# Tuning an antibody against an Acb2/Tad1 hairpin protein

The surface this antibody covers combines a loop near the target's N-terminus, a glycine-rich turn and a helix bearing both charged and hydrophobic side chains. The target is a bacterial Acb2/Tad1 hairpin domain-containing protein, and the binder is an Fv. Every structure and binding effect here is computed, not measured.

Target sequence: MSERKTEGSVCCESRPETEGEYRVGVSFNPGGNADVDLIKRMAANLIDAVGAAGKDHRCTAIAQTAFEEGAMWAVKSVTKPKRH

Starting binder: VH: EVQLQESGPSLVKPSQTLSLTCSVTGDSITSGDWSWIRKFPGNKLEYMGYIKYNGDTGYHPSLKSRISITRDTSKNQYYLQLNSVTTEDTATYYCARLQRGYWGQGTSVTVSS VL: DIVLTQSPATLSVTPGDSVSLSCRASQSIFEFLHWYQQKSHESPRLLIKYARDRMSGIPSRFSGSGSGTDFTLSINSVETEDFGMYFCQQALNRLTTFGGGTKLEIK

Modelled complex:
């Protein structure tokens, strides 16, 4: 997929993603839906917070997976088309 | 290339309804969310409201009794209607797709007797 | 309502100077702050999304930092084309708000 540089058409100059940003795919929002960005960035923040503060590997991994899964369902919810 | 262009009257009398059109080219208005913003004399920006890709709307509370945002997907246009204007509604009005940073060039509206 | 307070109101500098513009939120908005530039007779130009993510095509002399309530836009070595108005925008709420702006002008 190629990106075109035009005024306001492409976010963002490259920087290293955090683990949470990578796991939720924070930059993937082809519809430009603000609710998707909110959900993904908040979930990334949770994934990163527990990664930094966690004292138990297993509990940390479970929590991070749950946040990632929750983000997937929440994104589905806010992008769901209207029922017929 | 996505372009937005505002159109409508440049002068409106107090108590009347201001009606503006945003014409969008280069993308469908059903592909994202679209906004109206205005800039007052003195360079203060005010977010007025949005229409989502699915047609749902939201309005700034200070305006919600007199604002309406609608669209016509067949014309690829969306609209601002602001009722009961006063001289305090004098501003430059912008349509925008804020998430992408796309703005129209703006249209100046003066509310005067 | 989330109020954004920008300071200073006016900043007078010579090209080549480095500057910082402040935006403070009345409550935590996490990283949900965007920065815009608006030159005379032009539409706003989105510079930075989410406090620190520079838009493609924006010169690297622009950078953003901060989270929560205190945010900074930095311009390293101001160039003549950088003079104009700068606005912050909170994007935590879909009904977004803008700061009052900082005017960057030539000394």
């Amino acid at each position: 997929m190629s990106e075109r540089k035009t005024e306001g058409s492409v976010c963002c100059e490259s920087r290293p993603e955090t683990e949470g940003e990578y796991r939720v795919g924070v930059s993937f929002n082809p519809g430009g839906n603000a609710d998707v960005d909110l959900i993904k960035r908040m979930a990334a923040n949770l994934i990163d917070a527990v990664g930094a503060a966690g004292k138990d590997h297993r509990c940390t991994a479970i929590a991070q997976t749950a946040f990632e899964e929750g983000a997937m369902w929440a994104v589905k919810s806010v992008t769901k088309p209207k029922r017929h | 290339e996505v372009q937005l262009q505002e159109s409508g009257p440049s002068l409106v009398k107090p108590s009347q309804t201001l009606s503006l059109t945003c014409s969008v080219t280069g993308d469908s208005i059903t592909s994202g969310d679209w906004s109206w913003i205005r800039k007052f004399p003195g360079n203060k920006l005010e977010y007025m409201g949005y229409i989502k890709y699915n047609g749902d709307t939201g309005y700034h509370p200070s305006l919600k009794s007199r604002i309406s945002i609608t669209r016509d997907t067949s014309k690829n246009q969306y609209y601002l209607q602001l009722n009961s204007v006063t001289t305090e509604d004098t501003a430059t009005y912008y349509c925008a797709r804020l998430q992408r940073g796309y703005w129209g060039q703006g249209t100046s509206v003066t509310v005067s007797s | 309502d989330i109020v954004l307070t920008q300071s200073p109101a006016t900043l007078s500098v010579t090209p080549g100077d480095s500057v910082s513009l402040s935006c403070r939120a009345s409550q935590s908005i996490f990283e949900f702050l965007h920065w815009y530039q608006q030159k005379s007779h032009e539409s706003p130009r989105l510079l930075i999304k989410y406090a620190r993510d520079r838009m493609s095509g924006i010169p690297s002399r622009f950078s953003g930092s901060g989270s929560g309530t205190d945010f900074t836009l930095s311009i390293n070595s101001v160039e003549t084309e950088d003079f104009g108005m700068y606005f912050c925008q909170q994007a935590l709420n879909r009904l977004t708000t803008f700061g009052g702006g900082t005017k960057l002008e030539i000394k």

H: and L: mark the binder's heavy and light chains, each numbered sequentially, and unprefixed residues are the target's. Each step mutates the parent, the best design so far, and only improvements carry forward. Mutations come in groups, so none can take sole credit or blame.

## The light chain along the helix and N-terminal loop

Step 1 changes G to H at position H:32, D to W at L:53 and R to I at L:94. The glycine grazes G31, the aspartate packs on C12 and salt-bridges R15 and R41, and the arginine pairs with D35. Does this reduce predicted affinity?

Result: Yes, sharply. No reliable pose emerges, plausibly because hydrophobic side chains cannot replace the charge pairs.

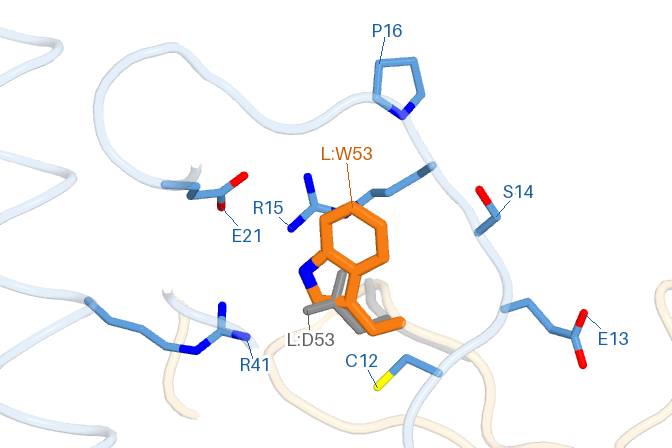
D to W at L:53, overlaid on the parent's pose near C12, R15 and R41, with the old side chain gray, the new orange and target residues blue. Throughout, dashed lines are the polar contacts of just the one model drawn; only those that persist from model to model count as bonds in the text.

Step 2 changes G to S at H:101, Y to D at H:102 and Y to L at L:50. Both heavy-chain residues touch G8, while L:Y50 hydrogen-bonds to D37 and packs against it and R41. Is predicted affinity gained or lost?

Result: It is lost. H:S101 grazes G8, H:D102 loses contact and L:L50 keeps only R41. Leucine has no hydroxyl for D37, a likely cost, and the L:D53 bridge to R41 also disappears.

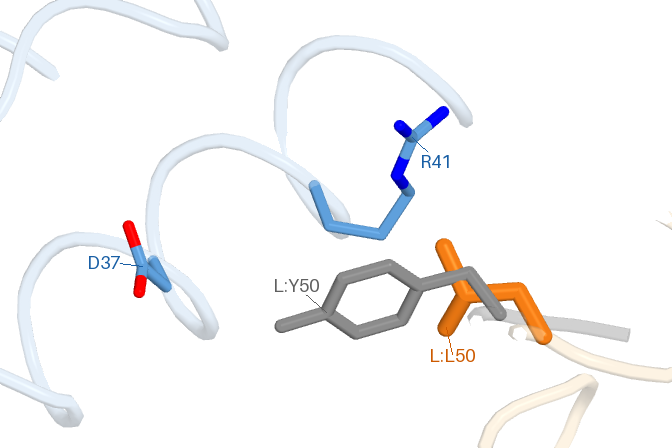
Y to L at L:50, beside D37 and R41.

Step 3 changes D to Q at H:56, F to P at L:30 and M to W at L:55. The aspartate has no steady contact, the phenylalanine rests on M42, and the methionine on V10 and C11. Would this strengthen the modelled grip?

Result: No, it weakens it. H:Q56 stays unengaged, proline leaves M42 and tryptophan only skims the loop, perhaps too bulky to settle there.

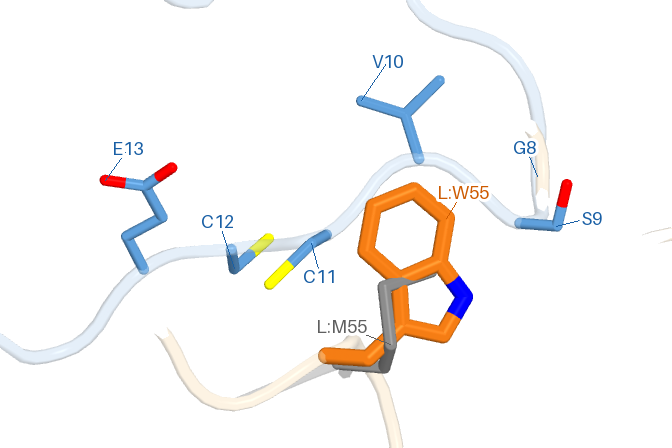
M to W at L:55, beside S9, V10 and C11.

Step 4 changes D to T at H:56, F to L at L:30 and R to L at L:54. The first two start as before, and the arginine packs on E13 and shares a backbone hydrogen bond with it. Does this impair predicted binding?

Result: Yes, it is impaired. H:T56 finds no partner, L:L30 merely brushes M42 and N45, and L:L54 trades E13 for a faint touch on C12. Leucine probably suits that acidic neighbor poorly.

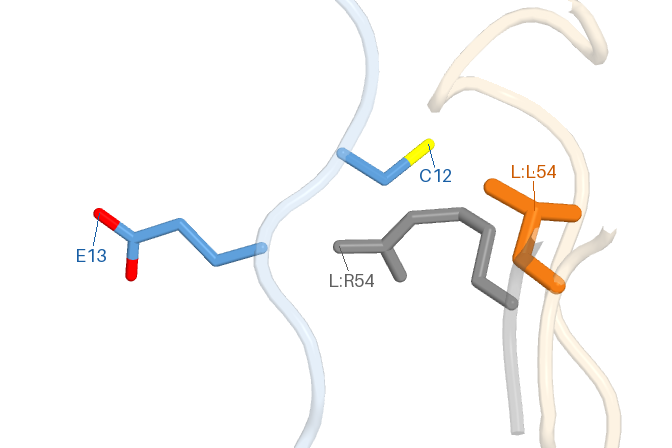
R to L at L:54, beside C12 and E13.

Step 5 changes E to K at L:31, Y to G at L:50 and R to Y at L:54. These residues hold N45, the D37/R41 pair and E13, respectively. Does computed affinity fall?

Result: Yes, steeply, with no trustworthy pose. Glycine removes the ring that spans D37 and R41, and lysine may repel R41.

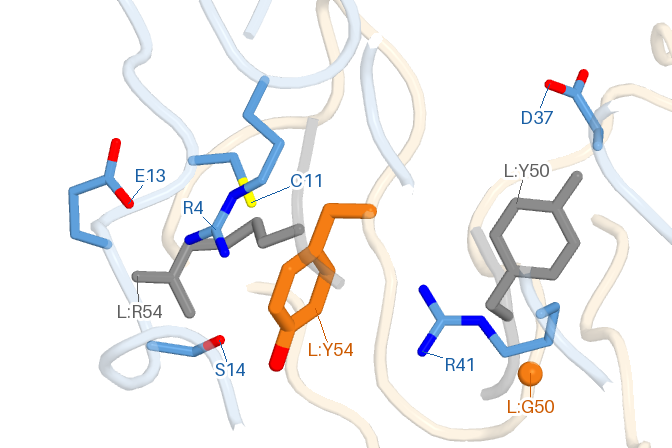
R to Y at L:54 and Y to G at L:50, with E13, D37 and R41.

Step 6 changes E to H at L:31, Y to H at L:50 and R to Q at L:52. The first two hydrogen-bond to N45 and D37, while the arginine lies against the like-charged R15. Does the variant gain or lose predicted affinity?

Result: It loses a great deal, and its pose is uncertain. Any relief of repulsion seems outweighed, perhaps because histidine lacks tyrosine's reach.

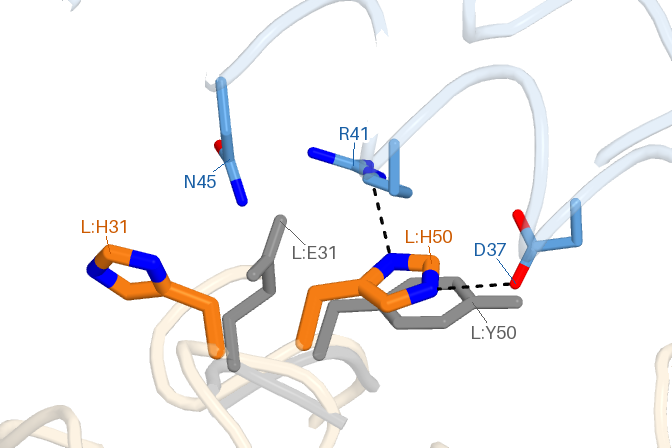
Y to H at L:50 and E to H at L:31, with D37, R41 and N45.

## The heavy chain at the glycine-rich turn

Step 7 changes G to A at H:32, Q to A at H:99 and L to P at L:92. The glycine brushes G31, the glutamine packs on G32 and hydrogen-bonds to D37, and the leucine brushes L38. Would this tighten predicted binding?

Result: No, it loosens it. The light touches persist and H:A99 keeps G32, but it cannot hydrogen-bond to D37, which may explain the decline.

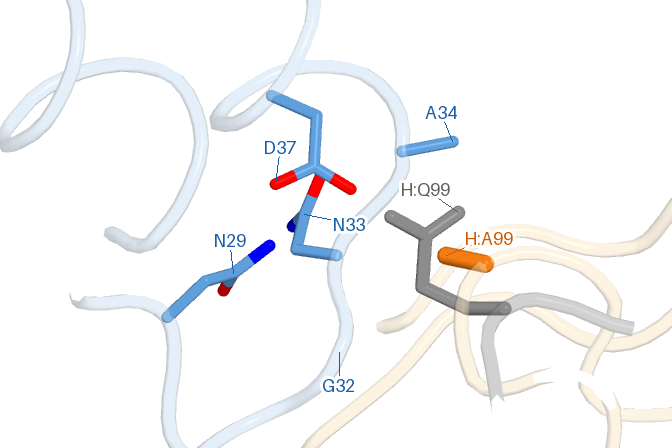
Q to A at H:99, beside G32 and D37.

Step 8 changes Q to Y at H:99, S to F at L:56 and L to I at L:95. The glutamine contacts G32 and D37, the serine bonds backbone to backbone with V10, and the leucine has no steady partner. Does modelled binding suffer?

Result: No, it improves, and this becomes the parent. H:Y99 hydrogen-bonds to N29 and D37 and packs on G32, A34 and D37. L:F56 exchanges V10 for K5, and L:I95 stays unengaged. Tyrosine's broad ring and polar tip likely suit the turn.

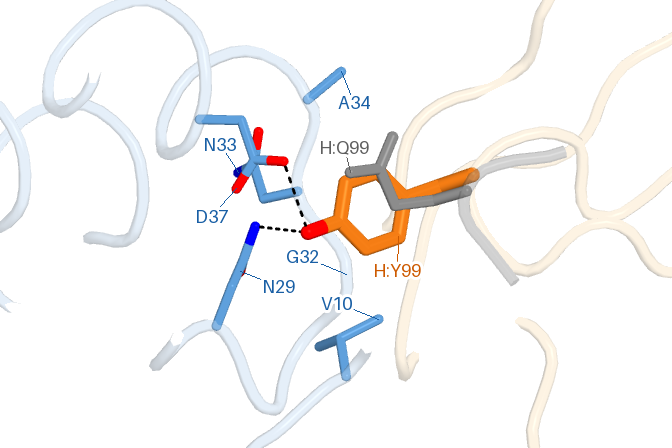
Q to Y at H:99, among N29, G32, A34 and D37.

Step 9 changes S to R at H:31, R to I at H:97 and R to Q at L:94. The serine grazes G31, H:R97 hydrogen-bonds to the backbone of G31 and G32, and L:R94 now only grazes D35. Does this lower predicted affinity?

Result: Yes, it does. The glancing contacts remain, but H:I97 disengages and H:Y99 loses its D37 bond and A34 packing. Isoleucine's inability to bond with the turn may unsettle its neighbor.

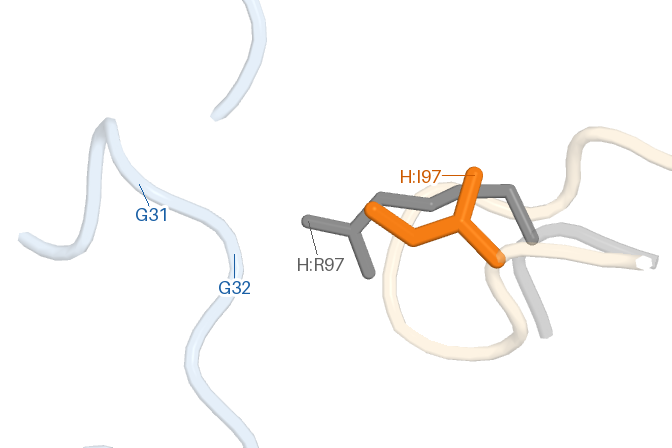
R to I at H:97, beside G31 and G32.

## The turn and the loop together

Step 10 changes S to L at H:31, Y to R at H:53 and R to K at L:54. The serine grazes G31, the tyrosine bonds to the backbone of V78 and K80, and the arginine now just skims C11 and C12. Does computed affinity rise or fall?

Result: It rises, giving a new parent. H:L31 and H:R53 only brush G31, but L:K54 restores the backbone bond with E13 and adds a salt bridge. That pairing plausibly helps offset the lost heavy-chain bonds.

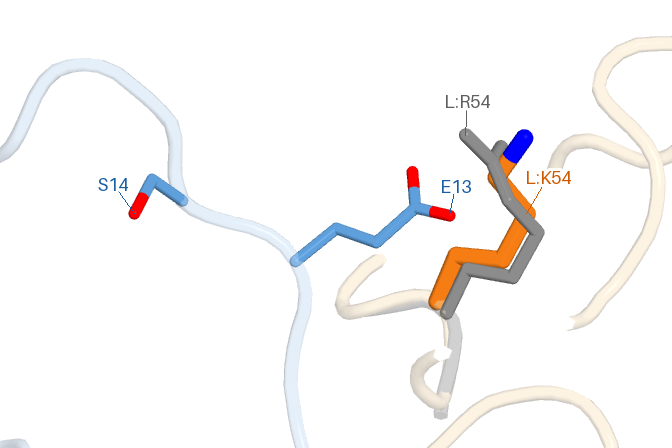
R to K at L:54, beside E13 and S14.

Step 11 changes R to T at H:97, Y to L at L:50 and R to S at L:52. H:R97 now barely reaches G31, L:Y50 holds D37 and R41, and L:R52 lies on R15 while salt-bridging E21. Would this strengthen the predicted grip?

Result: No, it weakens it greatly, leaving no dependable pose. Giving up both the D37 bond and the E21 bridge is a likely cause.

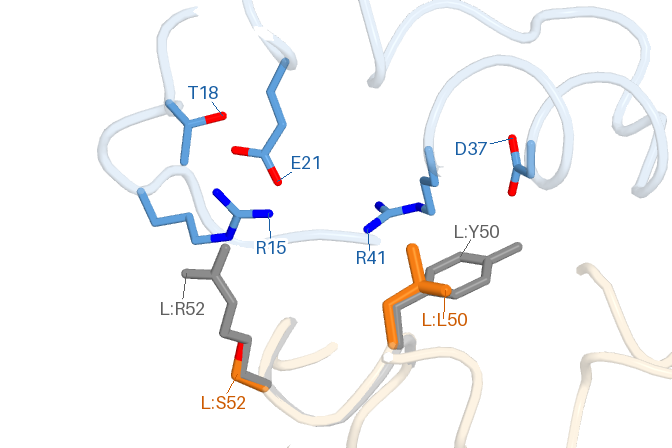
Y to L at L:50 and R to S at L:52, overlaid on the parent's pose with R15, E21, D37 and R41.

Step 12 changes G to D at H:32, Y to V at H:102 and F to L at L:56. The glycine has no steady contact, the tyrosine grazes E7, and the phenylalanine now packs on V10 and bonds to its backbone. Is predicted binding impaired?

Result: No, it improves, and the variant becomes the parent. H:D32 skims the turn, H:V102 packs on E7, and L:L56 keeps V10 while adding C12 and E13. H:R53 and H:R100 gain bonds to the turn's backbone. Compact hydrophobic side chains may fit this loop better than rings.

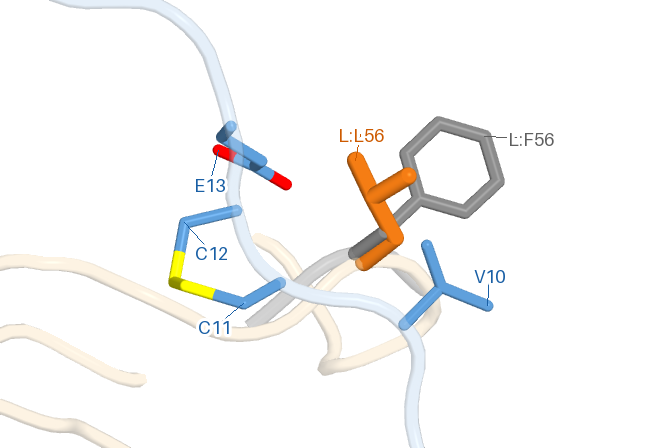
F to L at L:56, against V10, C12 and E13.

Step 13 changes Y to N at H:99, F to D at L:30 and F to H at L:32. The tyrosine spans the turn and D37, L:F30 rests on M42, and L:F32 covers L38, R41 and M42. Does this reduce modelled affinity?

Result: Yes, drastically, and no convincing pose remains. Polar replacements probably suit L38 and M42 badly, and asparagine is much shorter than tyrosine.

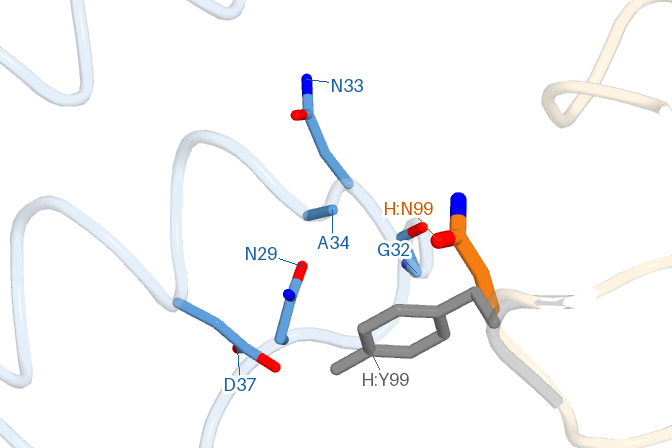
Y to N at H:99, overlaid on the parent's pose near N29, G32, A34 and D37.

Step 14 changes D to G at H:56, F to M at L:32 and L to Q at L:56. The aspartate has no steady partner, the phenylalanine covers L38, R41 and M42, and the leucine holds V10, C12 and E13. Is predicted affinity gained or lost?

Result: Much is lost. H:G56 stays unengaged and methionine keeps the helix contacts, but glutamine only skims the loop, without the V10 backbone bond. That looser fit is the likeliest explanation.

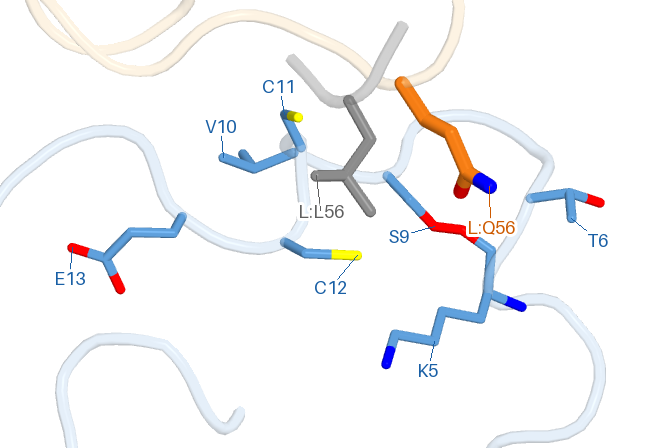
L to Q at L:56, beside K5, T6, V10 and C11.

Step 15 changes R to E at H:53, Y to F at H:99 and D to T at L:53. The arginine bonds to the backbone of G31 and G32, the tyrosine to N29 and D37, and the aspartate bridges R15 and R41. Would this strengthen computed binding?

Result: No, it weakens it markedly, and the pose shifts. H:E53 disengages, H:F99 retains only A34 and L:T53 packs on E13. Losing hydrogen-bond donors and a charge partner together probably unseats the binder.

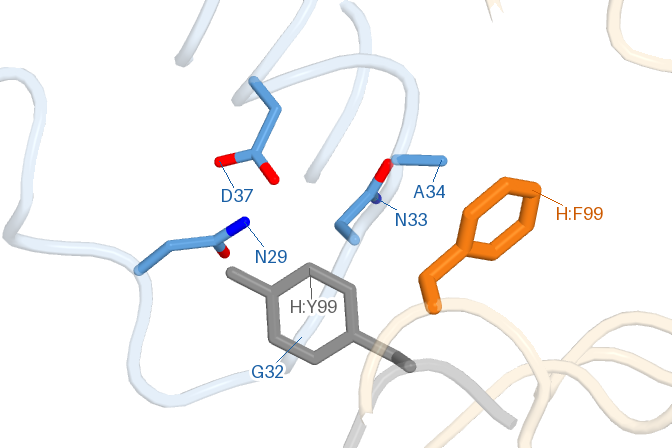
Y to F at H:99, among N29, G32, A34 and D37.

## What this target wants

The best design comes from step 12 and also carries the mutations of steps 8 and 10. Its interface is confidently modelled, and its predicted binding is far better than the starting design's.

Final binder: VH: EVQLQESGPSLVKPSQTLSLTCSVTGDSITLDDWSWIRKFPGNKLEYMGYIKRNGDTGYHPSLKSRISITRDTSKNQYYLQLNSVTTEDTATYYCARLYRGVWGQGTSVTVSS VL: DIVLTQSPATLSVTPGDSVSLSCRASQSIFEFLHWYQQKSHESPRLLIKYARDKMLGIPSRFSGSGSGTDFTLSINSVETEDFGMYFCQQALNRITTFGGGTKLEIK

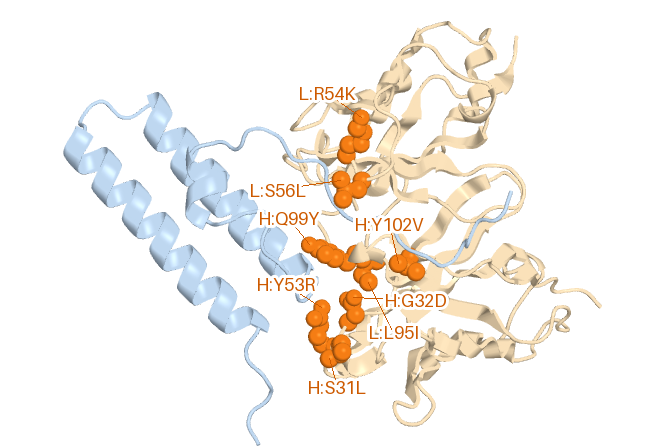
The final complex, with the target pale blue, the binder pale orange and side chains that differ from the start as orange spheres.

At the helix, the predictions favor tyrosines at H:99 and L:50, pairing ring packing with hydrogen bonds to D37, and phenylalanines at L:30 and L:32 over M42 and L38. At the turn, they favor donors to the exposed backbone, such as H:R53 and H:R100. Along the N-terminal loop, they favor methionine at L:55 and compact hydrophobic residues at L:56 and H:102.

They also favor matched charges: L:D53 for R15 and R41, L:E31 for R41, L:K54 for E13, L:R52 for E21 and L:R94 for D35. With the caveat that no mutation is tested alone, they argue against replacing L:Y50, removing the hydroxyl of H:Y99, neutralizing L:D53 or putting polar side chains over the helix's hydrophobic patch.